# Designing an antibody against PH0637

Our target is the UPF0111 protein PH0637 from Pyrococcus horikoshii.

Target sequence: MIKMQVWKKLFAKSPFKPLIRHAEVVVQTVETLEKALDSWARGDYENMKEYAKKVDDLEDIADKIKSELRDSITSKLLMPVQRTDILEYLHMQDKIADAAEDTAKWLLIKRNLDSIPNDIKDIILKMGKESIKAAKLVYEAIKQLDNVLESGFAEKEIKKEYKIIKQIEEVESKIDGLDSKLMEIVFTSELDWKDGLYILNIARTLSNISDKAKDTAERIRVLMNK

Starting antibody Fv, numbered sequentially along each chain: VH: QVQLVQSGAEVKKPGASVKVSCETSGYTFTRYGISWVRQAPGHGLEWMGWISAYNGRTNYAQKLQGRVTMTTDTSTSTAYMELRSLRSDDTAVYYCARESYLPGDYVYFDYWGQGTLVTVSS VL: DIQMTQSPSSVSASVGDRVTITCRASQGISSYLAWFQHKPGKAPKLLIYKASTLESGVPSRFSGSGSGTDFTLTISSLQPEDFATYYCQQYNTFPYTFGQGTRLEIK

Here is the predicted structure of the unmutated complex.
Amino acid sequence: MIKMQVWKKLFAKSPFKPLIRHAEVVVQTVETLEKALDSWARGDYENMKEYAKKVDDLEDIADKIKSELRDSITSKLLMPVQRTDILEYLHMQDKIADAAEDTAKWLLIKRNLDSIPNDIKDIILKMGKESIKAAKLVYEAIKQLDNVLESGFAEKEIKKEYKIIKQIEEVESKIDGLDSKLMEIVFTSELDWKDGLYILNIARTLSNISDKAKDTAERIRVLMNK
Amino acid sequence: QVQLVQSGAEVKKPGASVKVSCETSGYTFTRYGISWVRQAPGHGLEWMGWISAYNGRTNYAQKLQGRVTMTTDTSTSTAYMELRSLRSDDTAVYYCARESYLPGDYVYFDYWGQGTLVTVSS
Amino acid sequence: DIQMTQSPSSVSASVGDRVTITCRASQGISSYLAWFQHKPGKAPKLLIYKASTLESGVPSRFSGSGSGTDFTLTISSLQPEDFATYYCQQYNTFPYTFGQGTRLEIK
Repeated sequence: MIKMQVWKKLFAKSPFKPLIRHAEVVVQTVETLEKALDSWARGDYENMKEYAKKVDDLEDIADKIKSELRDSITSKLLMPVQRTDILEYLHMQDKIADAAEDTAKWLLIKRNLDSIPNDIKDIILKMGKESIKAAKLVYEAIKQLDNVLESGFAEKEIKKEYKIIKQIEEVESKIDGLDSKLMEIVFTSELDWKDGLYILNIARTLSNISDKAKDTAERIRVLMNK
Repeated sequence: QVQLVQSGAEVKKPGASVKVSCETSGYTFTRYGISWVRQAPGHGLEWMGWISAYNGRTNYAQKLQGRVTMTTDTSTSTAYMELRSLRSDDTAVYYCARESYLPGDYVYFDYWGQGTLVTVSS
Repeated sequence: DIQMTQSPSSVSASVGDRVTITCRASQGISSYLAWFQHKPGKAPKLLIYKASTLESGVPSRFSGSGSGTDFTLTISSLQPEDFATYYCQQYNTFPYTFGQGTRLEIK
């Protein structure tokens, strides 16, 4: 009840402000994942486990915010954008946190990483850093969309929005390149097949973070075109 | 100034054991790994194994698996290498060397002990 | 285990010469390669790490290049103190293996 009234007040100020509040938690989730990845790569299982638990807790918070926002949007709420477009954006943005939790779950599976070569660990860390950059750019993009609305869709503010969206696309493309490089290394090295599967699944979940960031950026294009 | 100081030369008979010490100073012992490397006369360097000073985890060269034990004592910042069932071809200079645990630290064997000659003769 | 093969096994050179030593890994090691200088009666000395990064205090006449499987150590103008045995080592995958060594002798 109290939270629904808070969300309804935010929607009355701007249809994008509640999405910004959700995005803040998504960024915290992926930043915590970076700390889990750093600990994982150093072989510090206990710190990695602590950060992985925190990723799970933050994803739960993001999911609860998504549910509260969905419940607070009604057919009587007058907004300059369609309700379905807001909900589709929220769905995609929440999937970023889901993908970060999936990564954390995979990190927990292997306690000893001595069998994993350093070049593989470095590529995973680079993919992690780029994934976090993508999530932060999504946060900047939704904040800039609010500026576009407040300016009455001024051309200057629209150009800034498209620049951020292009940066998200460039980061996603870079992660695809890293994933391809990793796949080649895994399949041409003498890595145990269980380690290969483990590494490729971590890479898949990190690629999912950037894929969902790109999907979210595409929903920003929809929200901006009214 | 990082220093690694090893125990003195030893003469052993075949079948005996040797334990070489490597006392470290000038850095935080638990933040770096210690590798052991040996060189037999007329041969190149041979990596024997590694130990984490953080948690005691080890990784041994397959050739030496079952004959080597590496340990640390964090209270004295000292690493130990014990080689058992000595053979004449174990005659070598044994070195300890500091290394980082990857990734994030990449400089490896940046500081070495002075070497310990172990002679195995009948 | 990753085998590291150096060539040549030895090289004779004069002071002032440019010397090139190569190192080949049996499988990809990215840039996780170090070069060491080893003189009789002394501990090995780190020259280059991460294939091309010069260790602090090492003269700039030493340089390293390569990635993947093929690596090169170059001494641009040989000095009297450079006569030693040189080893490459991979540190990408346990066990961290050494090349067999290259002996650099004065001509």

Every structure and every change in binding here is a computed prediction, with nothing measured.

## The heavy-chain CDR3 and target R42

We begin with heavy-chain E99T, Y101W and Y108R. Y101 rests against target R42, while the other two have no lasting contact. Predicted affinity is far higher, and this design becomes the incumbent, the one we build on.

W101 still rests on R42, and T99 and R108 make no steady contact. Hydrogen bonds appear elsewhere, from heavy-chain N55 to the target G43 backbone and from light-chain S30 and Y96 to target D119 and N118. A broader ring may suit arginine, but we cannot credit any single mutation.

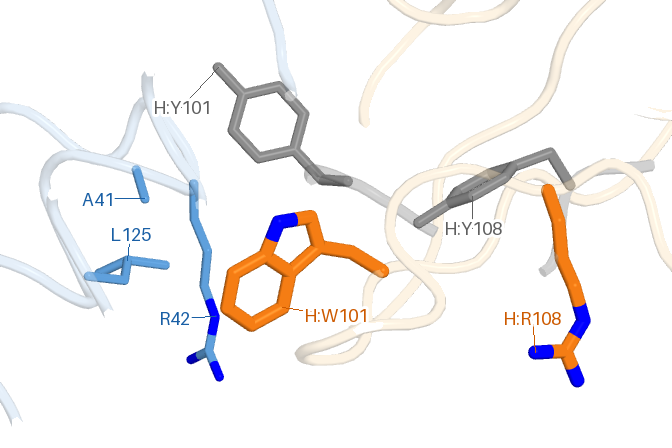
Heavy-chain Y101W and Y108R near target A41, R42 and L125, with old side chains gray, new ones orange and target residues blue. The close-ups each come from a single predicted structure, whose polar contacts are dashed; the text goes by what most predictions agree on, which may be fewer bonds.

## Around target N118, D119 and D122

Next come heavy-chain V107K and light-chain Y32K. V107 grazes target N118, while Y32 lies against N118 and D119 and hydrogen-bonds to D122. The variant ranks far lower, and the incumbent stays. No reliable pose emerges, so we cannot read new contacts. Losing the tyrosine's ring and hydroxyl is a plausible cause, though either lysine could be responsible.

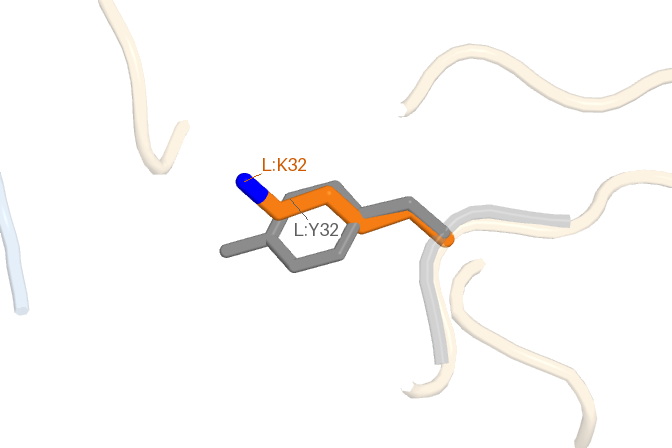
Light-chain Y32K, with the old binder overlaid on the new pose and no target residue near enough to draw.

Now take heavy-chain Y106W with light-chain G28Y and S31D. None of the old residues touches the target consistently. Predicted affinity is essentially unchanged, so we keep the incumbent.

W106 reaches target A41, N118, K121 and D122, hydrogen-bonding to the last. Y28 brushes target D119, and D31 finds no partner. Meanwhile light-chain S30 loses its bond to D119, and light-chain Q27 leaves target E190, so gains and losses may cancel.

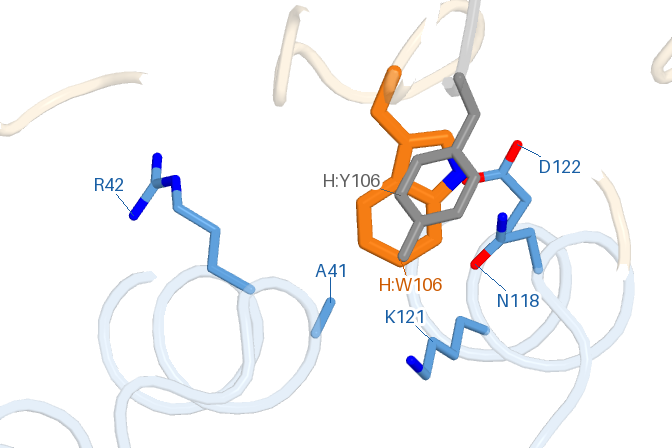
Heavy-chain Y106W among target A41, R42, N118, K121 and D122.

The following step pairs heavy-chain Y106W with light-chain G28R, again replacing residues without steady contacts. It ranks slightly higher, and both mutations carry forward. W106 sits against target A41 and N118, R28 just reaches target T188, and heavy-chain R57 comes away from target N112. The indole may fill space better, or arginine may suit the acidic neighbourhood.

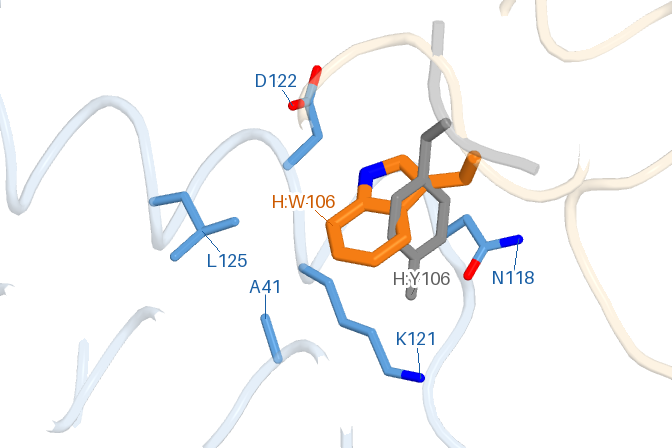
Heavy-chain Y106W beside target A41, N118, K121, D122 and L125.

What about light-chain S30R and Y32L? S30 hydrogen-bonds to target D119, and Y32 covers N118 and D119 while bonding to D122. Predicted affinity is far lower, and we discard both.

R30 forms a salt bridge with D119 and touches target I185, while L32 keeps the packing but cannot bond to D122. The pose shifts, breaking heavy-chain links to target N47 and D114 and bringing heavy-chain R31 near target R42, a like charge. One new salt bridge apparently cannot repay that disruption.

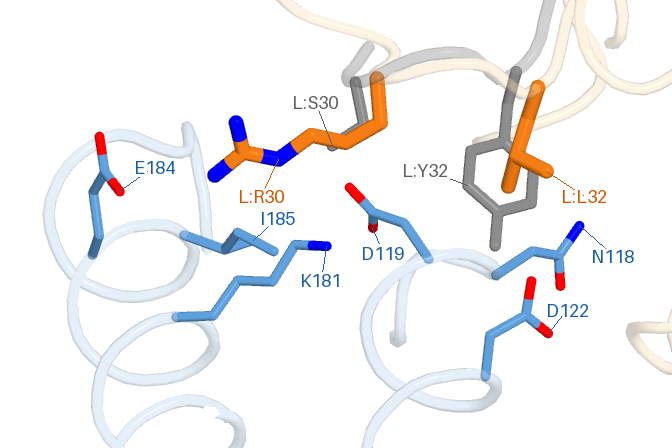
Light-chain S30R and Y32L near target N118, D119, D122 and I185.

We then combine light-chain S30Y with two reversions, heavy-chain W101Y and light-chain R28G. Beforehand, S30 bonds to target D119, W101 lies on R42, and R28 skims T188. This ranks far lower, leaving the incumbent in place. Y101 keeps the R42 contact, G28 has none, and Y30 leans on target D119 and I185 without the hydrogen bond. Serine's small, polar fit may matter, although the reversions confound that reading.

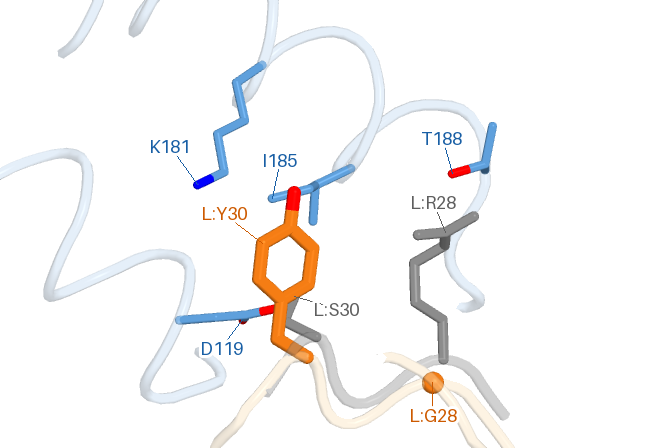
Light-chain S30Y and R28G near target D119, K181, I185 and T188.

## The surfaces at target R42 and P117

Our next mutations are heavy-chain Y54W and light-chain T93Y. Y54 hydrogen-bonds to target D44 and N47, and T93 scarcely meets target P117. The ranking holds about level, and neither is adopted.

W54 lies against R42 and D44, exchanging the tyrosine's bonds for one to the R42 backbone. Y93 settles on P117. Other heavy-chain contacts form while some light-chain contacts disappear, which suggests an even trade.

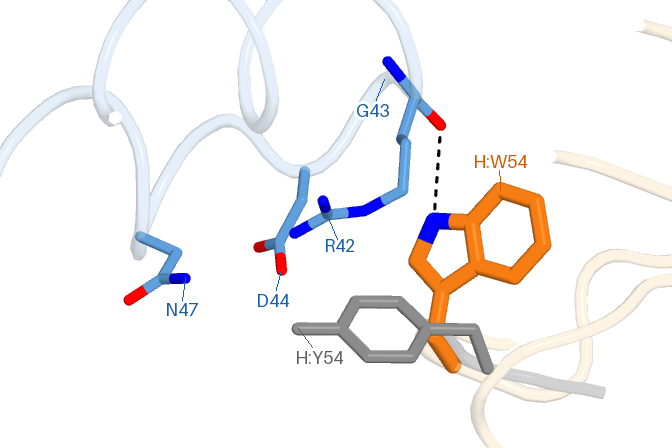
Heavy-chain Y54W beside target R42, G43, D44 and N47.

Now heavy-chain W101Y and light-chain R28G return by themselves, replacing the indole on target R42 and the arginine grazing T188. Predicted affinity is slightly lower, so the incumbent stands. Y101 still meets R42, G28 makes no contact, and light-chain K50 approaches target K126, possibly adding repulsion. The same pair did far worse with light-chain S30Y, which points to that mutation for most of the earlier loss.

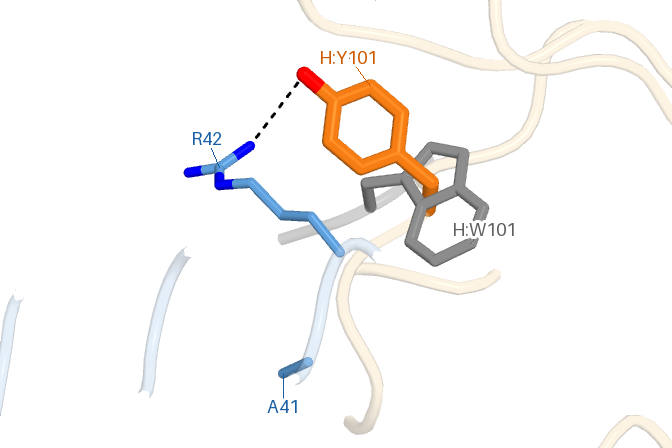
Heavy-chain W101Y beside target A41 and R42.

Consider heavy-chain L102K with light-chain T93Y. L102 has no regular partner, and T93 only brushes target P117. The pair ranks higher and gives us a new incumbent.

Y93 packs against P117, plausibly because aromatic rings sit well on proline. K102 merely grazes target R42, which explains no benefit. Since T93Y brought no net gain alongside heavy-chain Y54W, the credit remains shared.

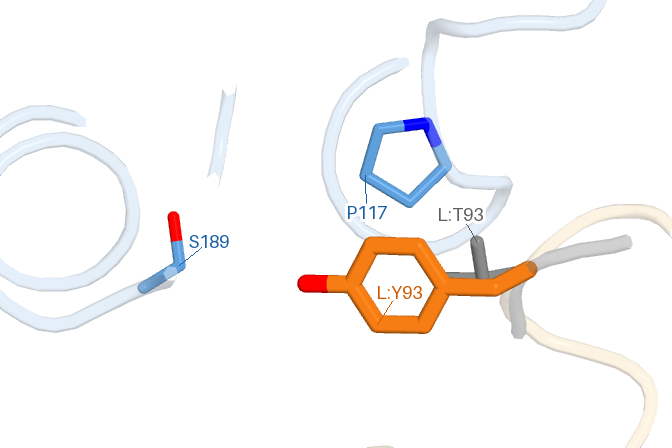
Light-chain T93Y near target P117 and S189.

## The loop around target D114

This step introduces heavy-chain R57E and light-chain Q27E. R57 forms a salt bridge with target D114, and Q27 lightly touches target E190. Predicted affinity comes out far lower, and both are dropped.

E57 only skims target G43, and E27 presses against the similarly charged E190. Heavy-chain N59 also loses its bond to D114, and light-chain R28 loses a salt bridge it has acquired with target D119. Placing acids opposite acids probably accounts for the damage.

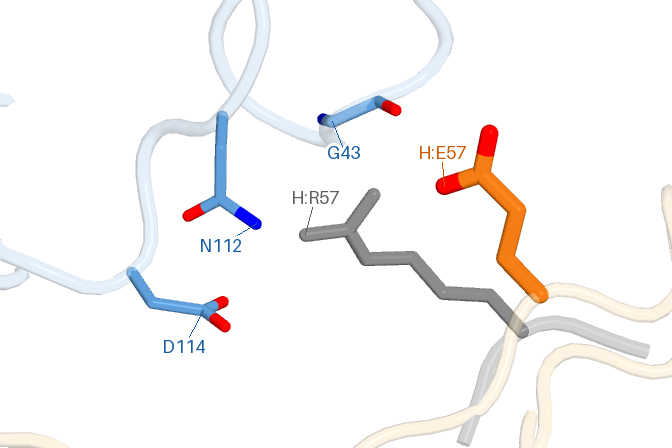
Heavy-chain R57E near target G43, N112 and D114.

Here is a single mutation, light-chain F94Y, where the phenylalanine is in marginal contact with target D114. The ranking hardly moves, and the incumbent remains. Y94 sits more closely against D114 and heavy-chain R57 engages target G43, but light-chain R28 lets go of target D119 and I185, perhaps offsetting those gains.

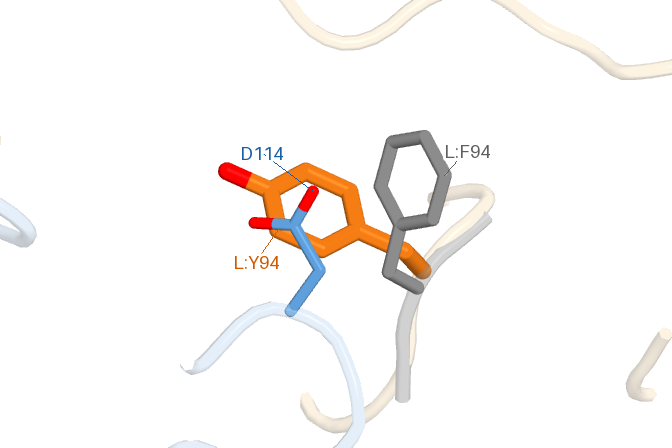
Light-chain F94Y beside target D114.

Light-chain F94Y now comes with heavy-chain R31D. F94 grazes target D114 as before, and R31 has no stable contact. Predicted affinity is higher, and both join the incumbent.

Y94 again rests on D114, while D31 has no steady partner. Because F94Y alone was neutral, R31D appears to make the difference, at least in this pairing. Direct contacts do not explain it, though replacing a positive charge may ease longer-range repulsion from target R42.

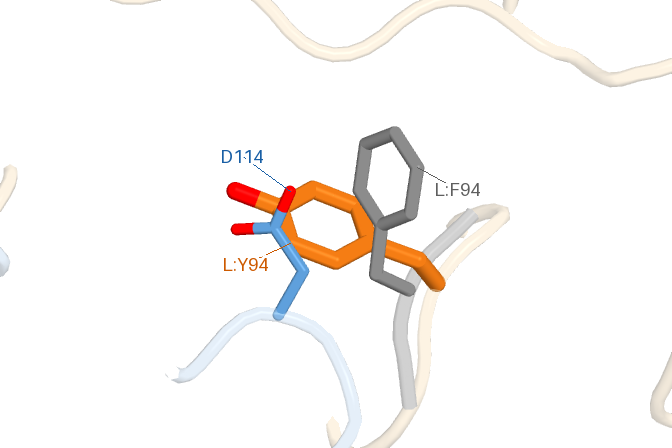
Light-chain F94Y with target D114.

## The heavy-chain CDR3 and the light-chain CDR1 edge

We turn to heavy-chain W101Y and K102L with light-chain S31D. In this incumbent, W101 hydrogen-bonds to the target R42 backbone, K102 brushes R42, and S31 has no steady contact. The variant ranks slightly lower and is set aside.

Y101 touches R42 without that bond, L102 still brushes it, and D31 stays unengaged. Heavy-chain P103 leaves R42, although light-chain Y96 gains a bond to target N118. A looser fit around R42 may explain the dip.

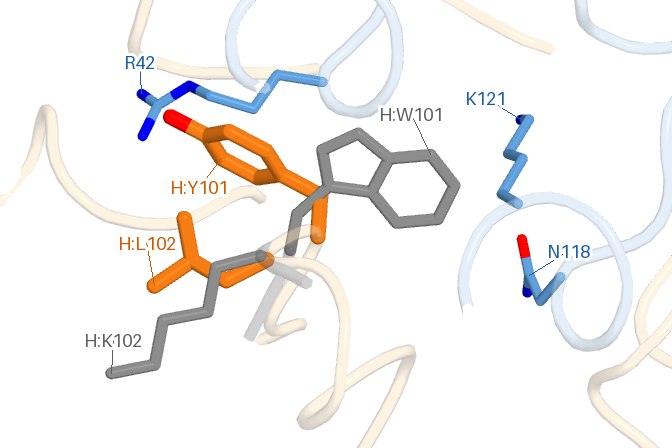
Heavy-chain W101Y and K102L near target R42, N118 and K121.

Another step joins heavy-chain W101Y to light-chain R28Y and S31D. W101 bonds to the target R42 backbone, R28 skims target I185 and T188, and S31 is unengaged. Predicted affinity stays about the same, and we retain the incumbent.

Y101 only grazes R42, Y28 brushes target D119 and I185, and D31 makes no contact. The tryptophan's backbone bond therefore seems dispensable in this combination.

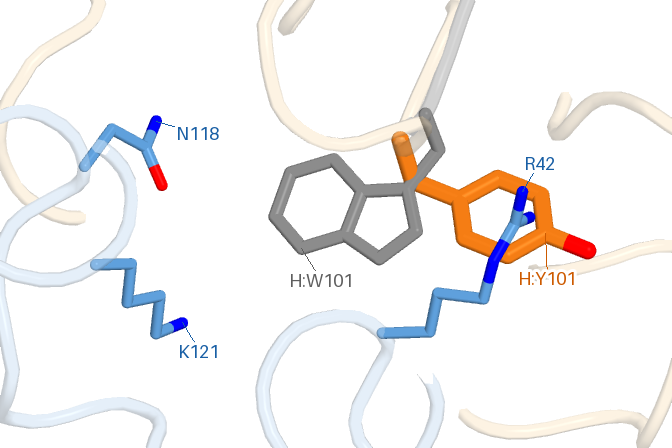
Heavy-chain W101Y near target R42, N118 and K121.

## The whole interface

The best design carries heavy-chain R31D, E99T, Y101W, L102K, Y106W and Y108R, with light-chain G28R, T93Y and F94Y. It ranks far higher than the start, and its interface is predicted with confidence.

Final sequence: VH: QVQLVQSGAEVKKPGASVKVSCETSGYTFTDYGISWVRQAPGHGLEWMGWISAYNGRTNYAQKLQGRVTMTTDTSTSTAYMELRSLRSDDTAVYYCARTSWKPGDWVRFDYWGQGTLVTVSS VL: DIQMTQSPSSVSASVGDRVTITCRASQRISSYLAWFQHKPGKAPKLLIYKASTLESGVPSRFSGSGSGTDFTLTISSLQPEDFATYYCQQYNYYPYTFGQGTRLEIK

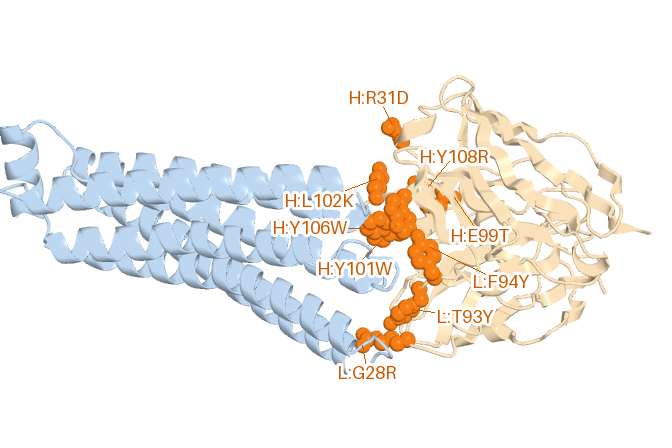
The final complex, with the target pale blue, the binder pale orange and side chains that differ from the start as orange spheres.

So what does this target want? At target N118, D119 and D122, the predictions favor a small hydrogen-bonding serine at light-chain 30 and a tyrosine at light-chain 32, supported by bonds from light-chain Y91 and N92. Opposite target D114, they favor a positive heavy-chain R57, with N59 beside it.

Around those anchors, the favored design uses aromatics: heavy-chain W101 at target R42, heavy-chain W106 between target A41 and D122, and light-chain Y93 on target P117. Each arrived with other mutations, so their individual worth is uncertain. Heavy-chain 54 and light-chain 94 appear to tolerate an aromatic swap, and aspartate is favored over arginine at heavy-chain 31.

The predictions argue against bulk at light-chain 30. They also disfavor combinations that remove light-chain Y32 or set acids against target D114 and E190. Added contacts seem to help predicted binding only when the central polar network survives.